Engineer: The target is small ribosomal subunit protein eS24: MEIEILGQEDNPLLHRTDVQFKIVHDDATPSRLSVRDSLAAKLDKDSEEVVVHELDTKFGMRKTRGRAKVYDSPAQAAEVEHDHMLERNKIGADDADAEEAE

The starting design is a 75-residue minibinder: NFDEDDLSEEEKEKLYQLKYNTTMDPENVEDLIYYNIKLFRKSGGSMSLSELIRKIISGIEIYTEKYISKLKALQ

The two are predicted to dock like this:
Amino acid sequence: MEIEILGQEDNPLLHRTDVQFKIVHDDATPSRLSVRDSLAAKLDKDSEEVVVHELDTKFGMRKTRGRAKVYDSPAQAAEVEHDHMLERNKIGADDADAEEAE
Amino acid sequence: NFDEDDLSEEEKEKLYQLKYNTTMDPENVEDLIYYNIKLFRKSGGSMSLSELIRKIISGIEIYTEKYISKLKALQ
């Protein structure tokens, strides 16, 4: 998959950067974690600092548009994000929930 | 629209980013409230309820001002 950053906006009150991006992919919609890891690598951040929020694939298309929030630290992500979003992005976890997510 | 040919690729990209940014993101307000409530709870009483409310209102004003400034910059 290829990730293109569409926009970045500083949000200093929450110690994060809000990121809009798109993905061009050949197959099915990429997983949330695959997107998080690829976006973190592109931005030179730790994966636990990147929280993927929305992934929206146009019907019948191989393009996905998304939003992510890139925090100054994994601790800051844990302070701001709700528990269900941290779980979806595996903040503070490894493969412990693989039986649930996959 | 008339004069779409007058827009460079850079200008088109800026308009797209404005459309994204002008869609008020309620998550910023929700996250601000949630985060400050957590800080209030962790303060152990050193932050009053009035201080919590003031921080939330001040933050919302900052988000609104940034939003308006972005709209003006793209006119």

How does it sit?

Analyst: Its first helix runs across the target's strands, including Arg16, Arg67 and Lys69, and reaches the helical stretch at Glu79 and Val80. Its second helix meets the target around Glu9, Asn11 and Leu13. All structures and binding effects here are computed predictions, not laboratory measurements.

Engineer: The first round puts arginine in place of Pro26, a first-helix residue with no steady target contact. Where does the variant land relative to the parent, meaning the best design so far?

Analyst: Above it in the predictions, so Arg26 is carried forward. It has no steady contact either, so contacts don't explain the gain. Removing proline may favor the helix.

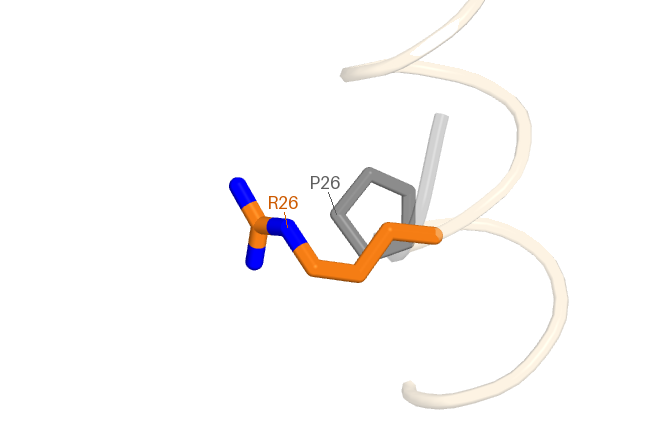
Arginine (orange) in place of Pro26 (gray), with no target residue (blue in other close-ups) near enough to draw. Dashes in these pictures mark polar contacts in a single prediction; the text goes by what most predictions agree on, which may be fewer bonds.

Engineer: Next is arginine in place of Tyr63, which reaches from the second helix to hydrogen-bond with target Asn11 and rest against Asn11 and Leu13. Weaker or stronger?

Analyst: Far weaker, as modelled, so Tyr63 stays. The binder can no longer be placed reliably. A flexible, charged chain is probably a poor substitute for a ring beside leucine.

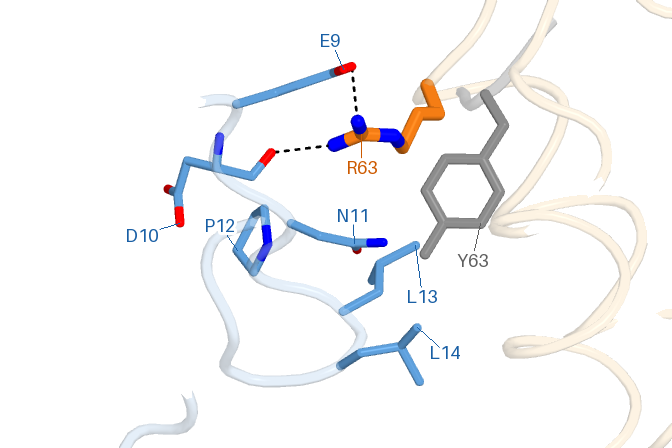
Arginine in place of Tyr63, with target Asn11, Pro12 and Leu13.

Engineer: On the first helix, Tyr34 lies against target Val80 and His82. Is binding impaired by threonine in its place?

Analyst: No, predicted binding is preserved, though without a gain the parent stays. Threonine only grazes those residues, and binder Tyr16 gains a hydrogen bond to target Asp56. The ring seems dispensable in this parent.

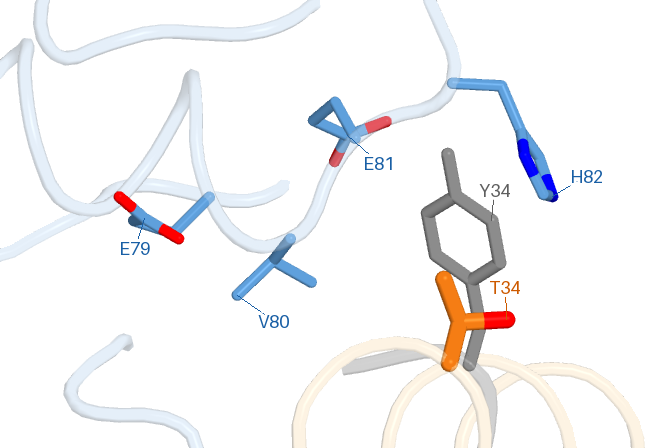
Threonine in place of Tyr34, with target Val80 and His82.

Engineer: Where does valine in place of Tyr63 land, given the tyrosine's contacts with target Asn11 and Leu13?

Analyst: Below the parent in predicted binding, so it is dropped. Valine makes no lasting contact, although binder Glu27 and Asp31 settle against target Lys69 and Arg16. It is hydrophobic, but probably too short, and its side chain cannot hydrogen-bond.

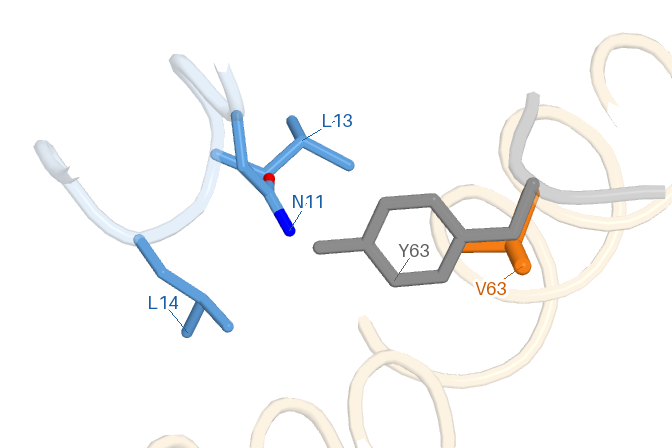
Valine in place of Tyr63, with target Asn11, Leu13 and Leu14.

Engineer: Weaker or stronger: the binder with histidine in place of Tyr34, the ring against target Val80 and His82?

Analyst: Neither, by prediction, and the parent stands. Histidine hydrogen-bonds to the Val80 backbone and leans on His82, which may make up for the lost tyrosine.

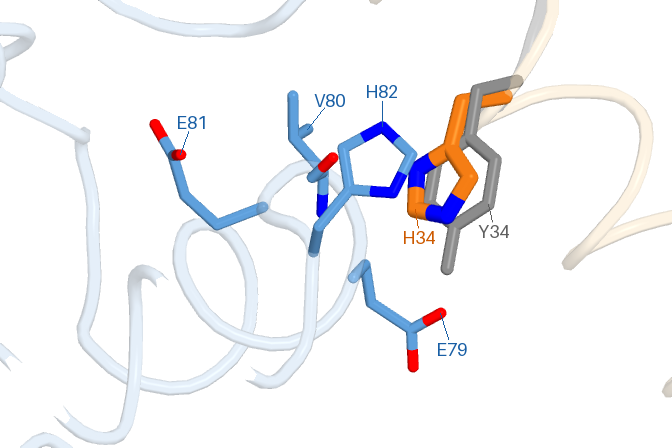
Histidine in place of Tyr34, with target Val80 and His82.

Engineer: Lys66, on the second helix, hydrogen-bonds to the backbone of target Asp10. Is binding impaired by histidine in its place?

Analyst: No, it is expected to hold, and the parent is unchanged. Histidine finds no steady partner, suggesting that this hydrogen bond contributes little.

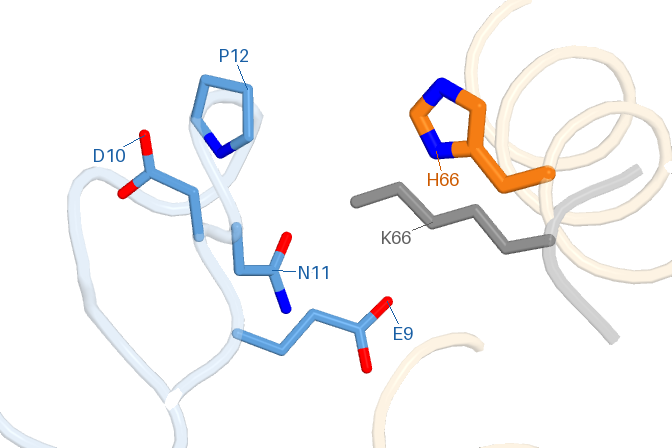
Histidine in place of Lys66, with target Glu9, Asp10 and Asn11.

Engineer: In the parent, first-helix Tyr16 rests on target Arg65. Where does arginine in place of Tyr16 land?

Analyst: On par in the predictions, so it isn't kept. It still lies against Arg65, while bringing positive charge near that residue and target Lys58. Solvent may soften the repulsion.

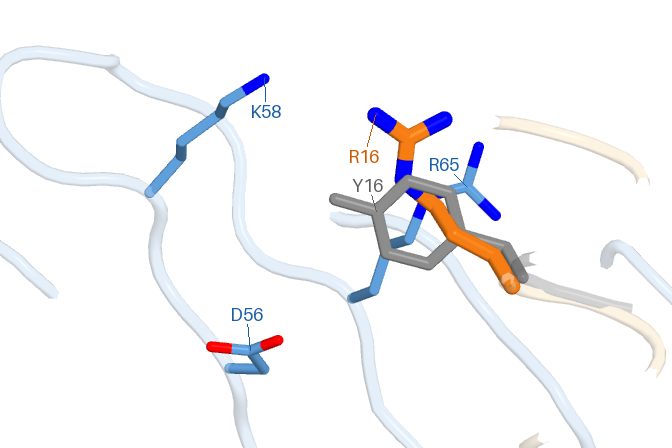
Arginine in place of Tyr16, with target Asp56, Lys58 and Arg65.

Engineer: Now threonine in place of Lys19, a first-helix residue that forms a salt bridge with target Glu54. Weaker or stronger?

Analyst: Weaker, as computed, so Lys19 stays. Threonine has no stable contact, and binder Leu32 loses target Leu13, while binder Met24 picks up target Arg67. Reaching Glu54 likely takes lysine's length and charge.

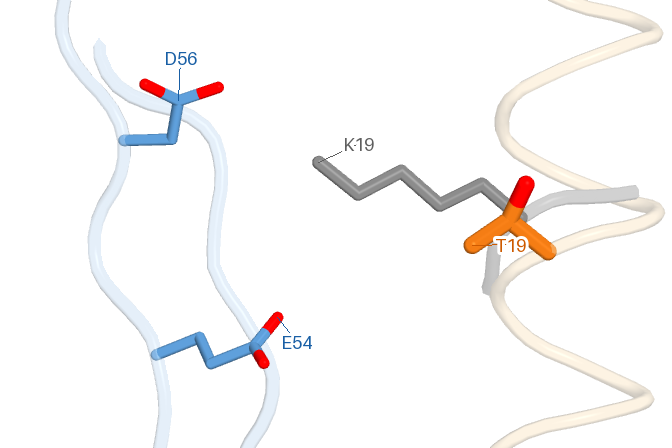
Threonine in place of Lys19, with target Glu54 and Asp56.

Engineer: Asp31, on the first helix, forms salt bridges with target Arg16 and Lys69 and touches Val80. Is binding impaired by tryptophan in its place?

Analyst: Yes, predicted binding is severely impaired, and the change is dropped. No dependable bound arrangement emerges. The bulky ring probably cannot fit among those charged side chains.

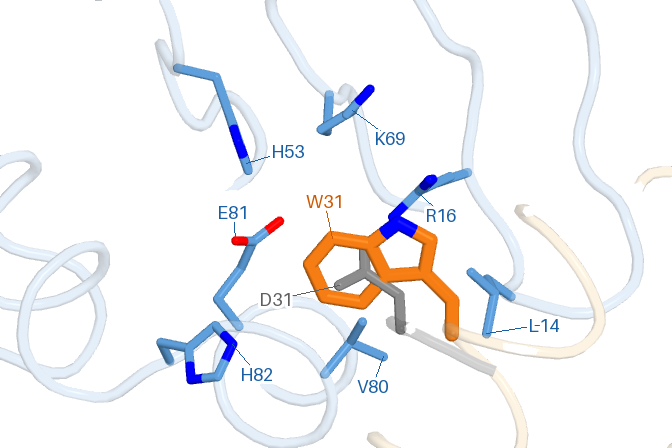
Tryptophan in place of Asp31, with target Arg16, Lys69 and Val80.

Engineer: Then glutamine in place of Asp31, with the same starting contacts. Where does that land?

Analyst: Far above the parent in the predictions, so Gln31 is carried forward. It hydrogen-bonds to target Arg16, Lys69 and Glu81 and still touches Val80. Binder Glu30 gains a hydrogen bond and packing with target His82, binder Met24 meets Lys69, and binder Lys66 loses its bond to target Asp10. A neutral amide both donates and accepts hydrogen bonds, which may suit this mixture of charges better than aspartate does.

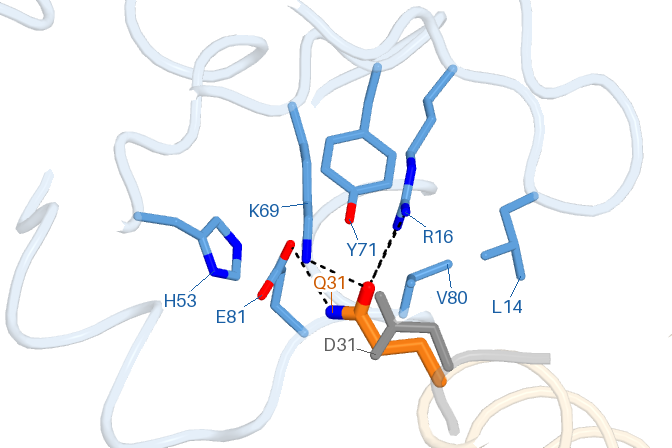
Glutamine in place of Asp31, with target Arg16, Lys69, Val80 and Glu81.

Engineer: Weaker or stronger: glutamate in place of Tyr63, which still engages target Asn11 and Leu13?

Analyst: Far weaker by prediction, with no trustworthy placement, so Tyr63 stays. Taken with arginine and valine, this suggests that the site favors a ring's packing combined with a hydrogen-bonding tip.

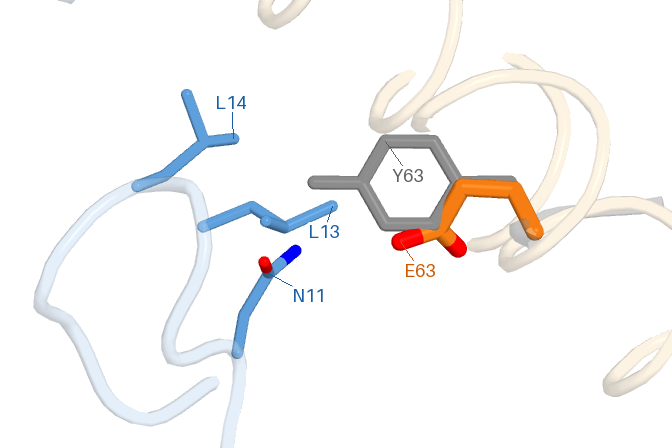
Glutamate in place of Tyr63, with target Asn11, Leu13 and Leu14.

Engineer: Histidine in place of Tyr34 comes up again, now alongside Gln31. The tyrosine still lies against target Val80 and His82. Is binding impaired?

Analyst: Yes, heavily, as modelled, so Tyr34 stays. The complex is too uncertain to read contacts from. The same change is neutral alongside Asp31, so the arrangement around Gln31 may depend more on tyrosine. Tolerance in one parent need not transfer to another.

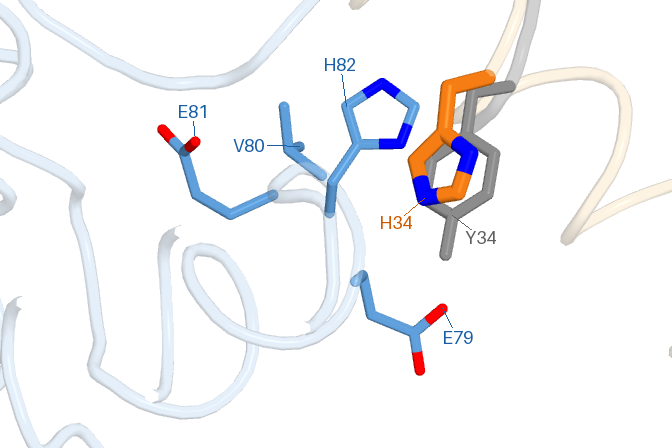
Histidine in place of Tyr34, with target Val80, Glu81 and His82.

Engineer: First-helix Lys38 hydrogen-bonds to the backbone of target Ala78 and Glu79 and lies along Glu79. Where does glutamate in place of Lys38 land?

Analyst: Far below the parent in predicted binding, and it is dropped. Glutamate holds no steady contact. Binder Lys19 also loses its bridge to target Glu54, and binder Glu30 its hydrogen bond to target His82. A carboxylate cannot donate to backbone carbonyls and probably repels Glu79.

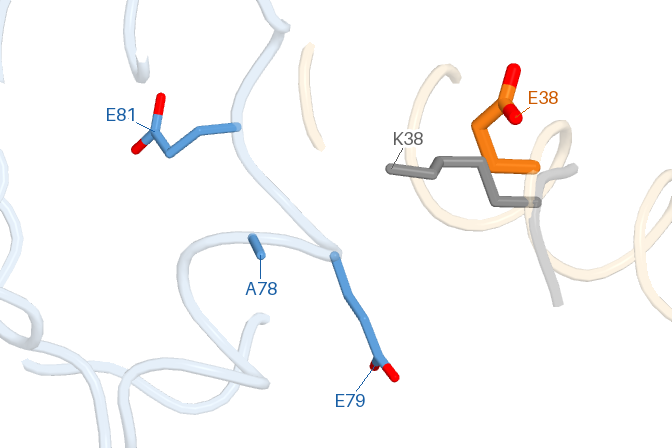
Glutamate in place of Lys38, with target Ala78, Glu79 and Glu81.

Engineer: Next is tyrosine in place of Asp25, on the first helix. The aspartate pairs with target Arg67 in the starting design but has no steady partner in this parent. Weaker or stronger?

Analyst: Stronger, as computed, so Tyr25 is carried forward, though it has no steady partner either. Binder Tyr35 trades target Gln76 for packing and a hydrogen bond with His15. Binder Lys12 no longer sits near the like-charged target Lys58, and binder Lys38 loses its packing against target Glu79. The benefit may be indirect; the contacts don't settle its cause.

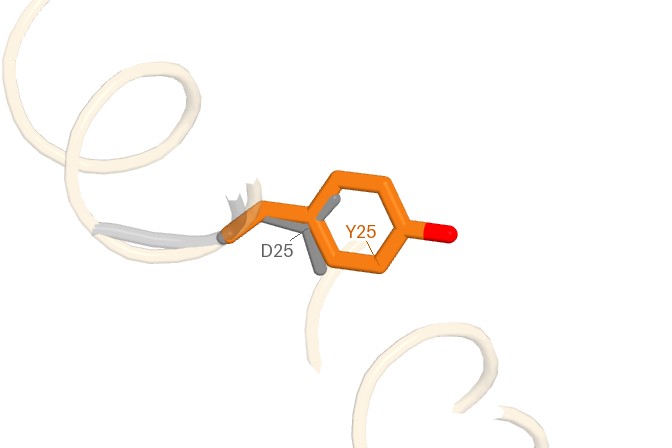
Tyrosine in place of Asp25, with no target residue near enough to draw.

Engineer: Lys70, on the second helix, forms a salt bridge with target Glu9. Is binding impaired by arginine in its place?

Analyst: No, it is predicted to be preserved, and the parent stays. Arginine keeps the bridge and adds packing against Glu9. Either positive side chain seems to serve.

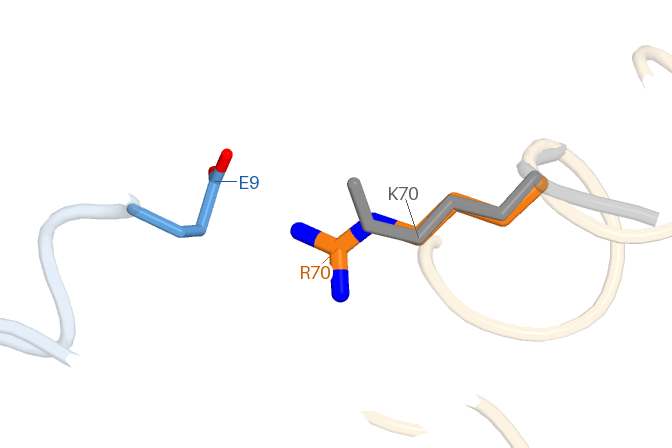
Arginine in place of Lys70, with target Glu9.

Engineer: Second-helix Ile62 sits against target Leu13. Where does tyrosine in place of Ile62 land?

Analyst: On par, as modelled, so Ile62 remains. Tyrosine covers target Pro12 as well as Leu13, and binder Lys66 pairs with target Glu9, but binder Tyr35 swaps target His15 for Gln76. These shifts may cancel.

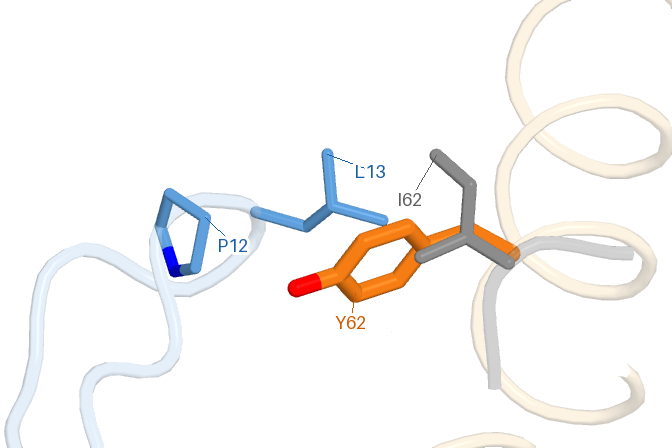
Tyrosine in place of Ile62, with target Pro12 and Leu13.

Engineer: Weaker or stronger: glutamine in place of Tyr16, which rests on target Arg65?

Analyst: Neither, in the predictions, so the parent stands. Glutamine only brushes Arg65. With arginine also tolerated, this position probably contributes little.

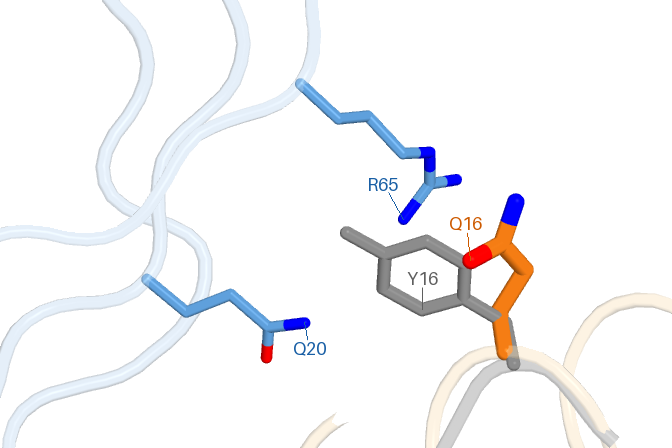
Glutamine in place of Tyr16, with target Gln20 and Arg65.

Engineer: Asn28, on the first helix, hydrogen-bonds to target Asn11 and Arg16. Is binding impaired by tryptophan in its place?

Analyst: Yes, predicted binding is impaired, so Asn28 stays. Tryptophan spreads over target Glu9, Asn11 and Asp18 and hydrogen-bonds to Asp18, while binder Lys66 pairs with Glu9. But the asparagine's bonds vanish, as does the bond from binder Gln31 to target Lys69. The added bulk seems to disrupt a polar network worth more than the new packing.

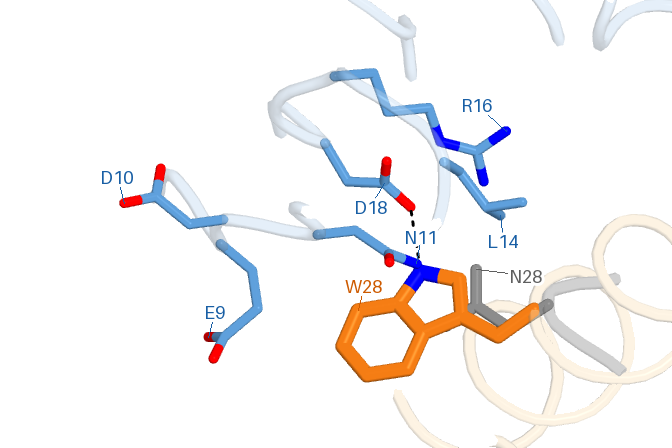
Tryptophan in place of Asn28, with target Glu9, Asn11, Arg16 and Asp18.

Engineer: Which design is best overall?

Analyst: The one carrying Arg26, Gln31 and Tyr25, predicted to bind far better than the start, with a confidently modelled interface: NFDEDDLSEEEKEKLYQLKYNTTMYRENVEQLIYYNIKLFRKSGGSMSLSELIRKIISGIEIYTEKYISKLKALQ

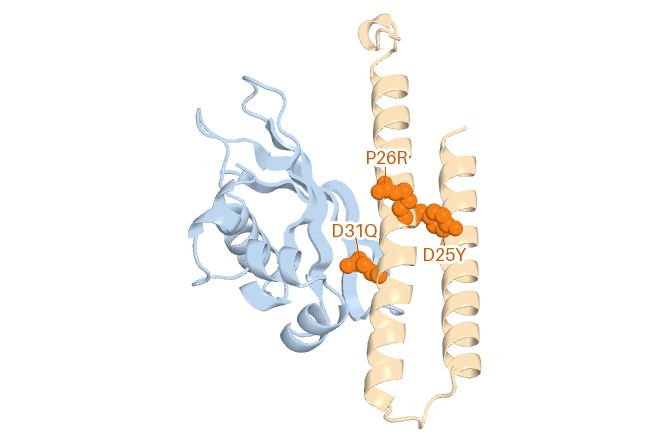
The final complex, with the target pale blue, the binder pale orange and the side chains that differ from the start as orange spheres.

Engineer: What does this target want from a binder?

Analyst: The predictions favor modestly sized amides at binder positions 28 and 31: asparagine for target Asn11 and Arg16, and glutamine for Arg16, Lys69 and Glu81. They favor tyrosine at 63 against target Asn11 and Leu13 and, once Gln31 is present, tyrosine over histidine at 34 against target Val80 and His82. Lysine suits position 19, facing target Glu54, and 38, facing the backbone at target Glu79. Tyr25 and Arg26 help without steady contact, while positions 16, 62, 66 and 70 tolerate the changes tried.

They disfavor tryptophan at 28 or 31, a short neutral residue at 19, negative charge at 38, and charged or small replacements for Tyr63.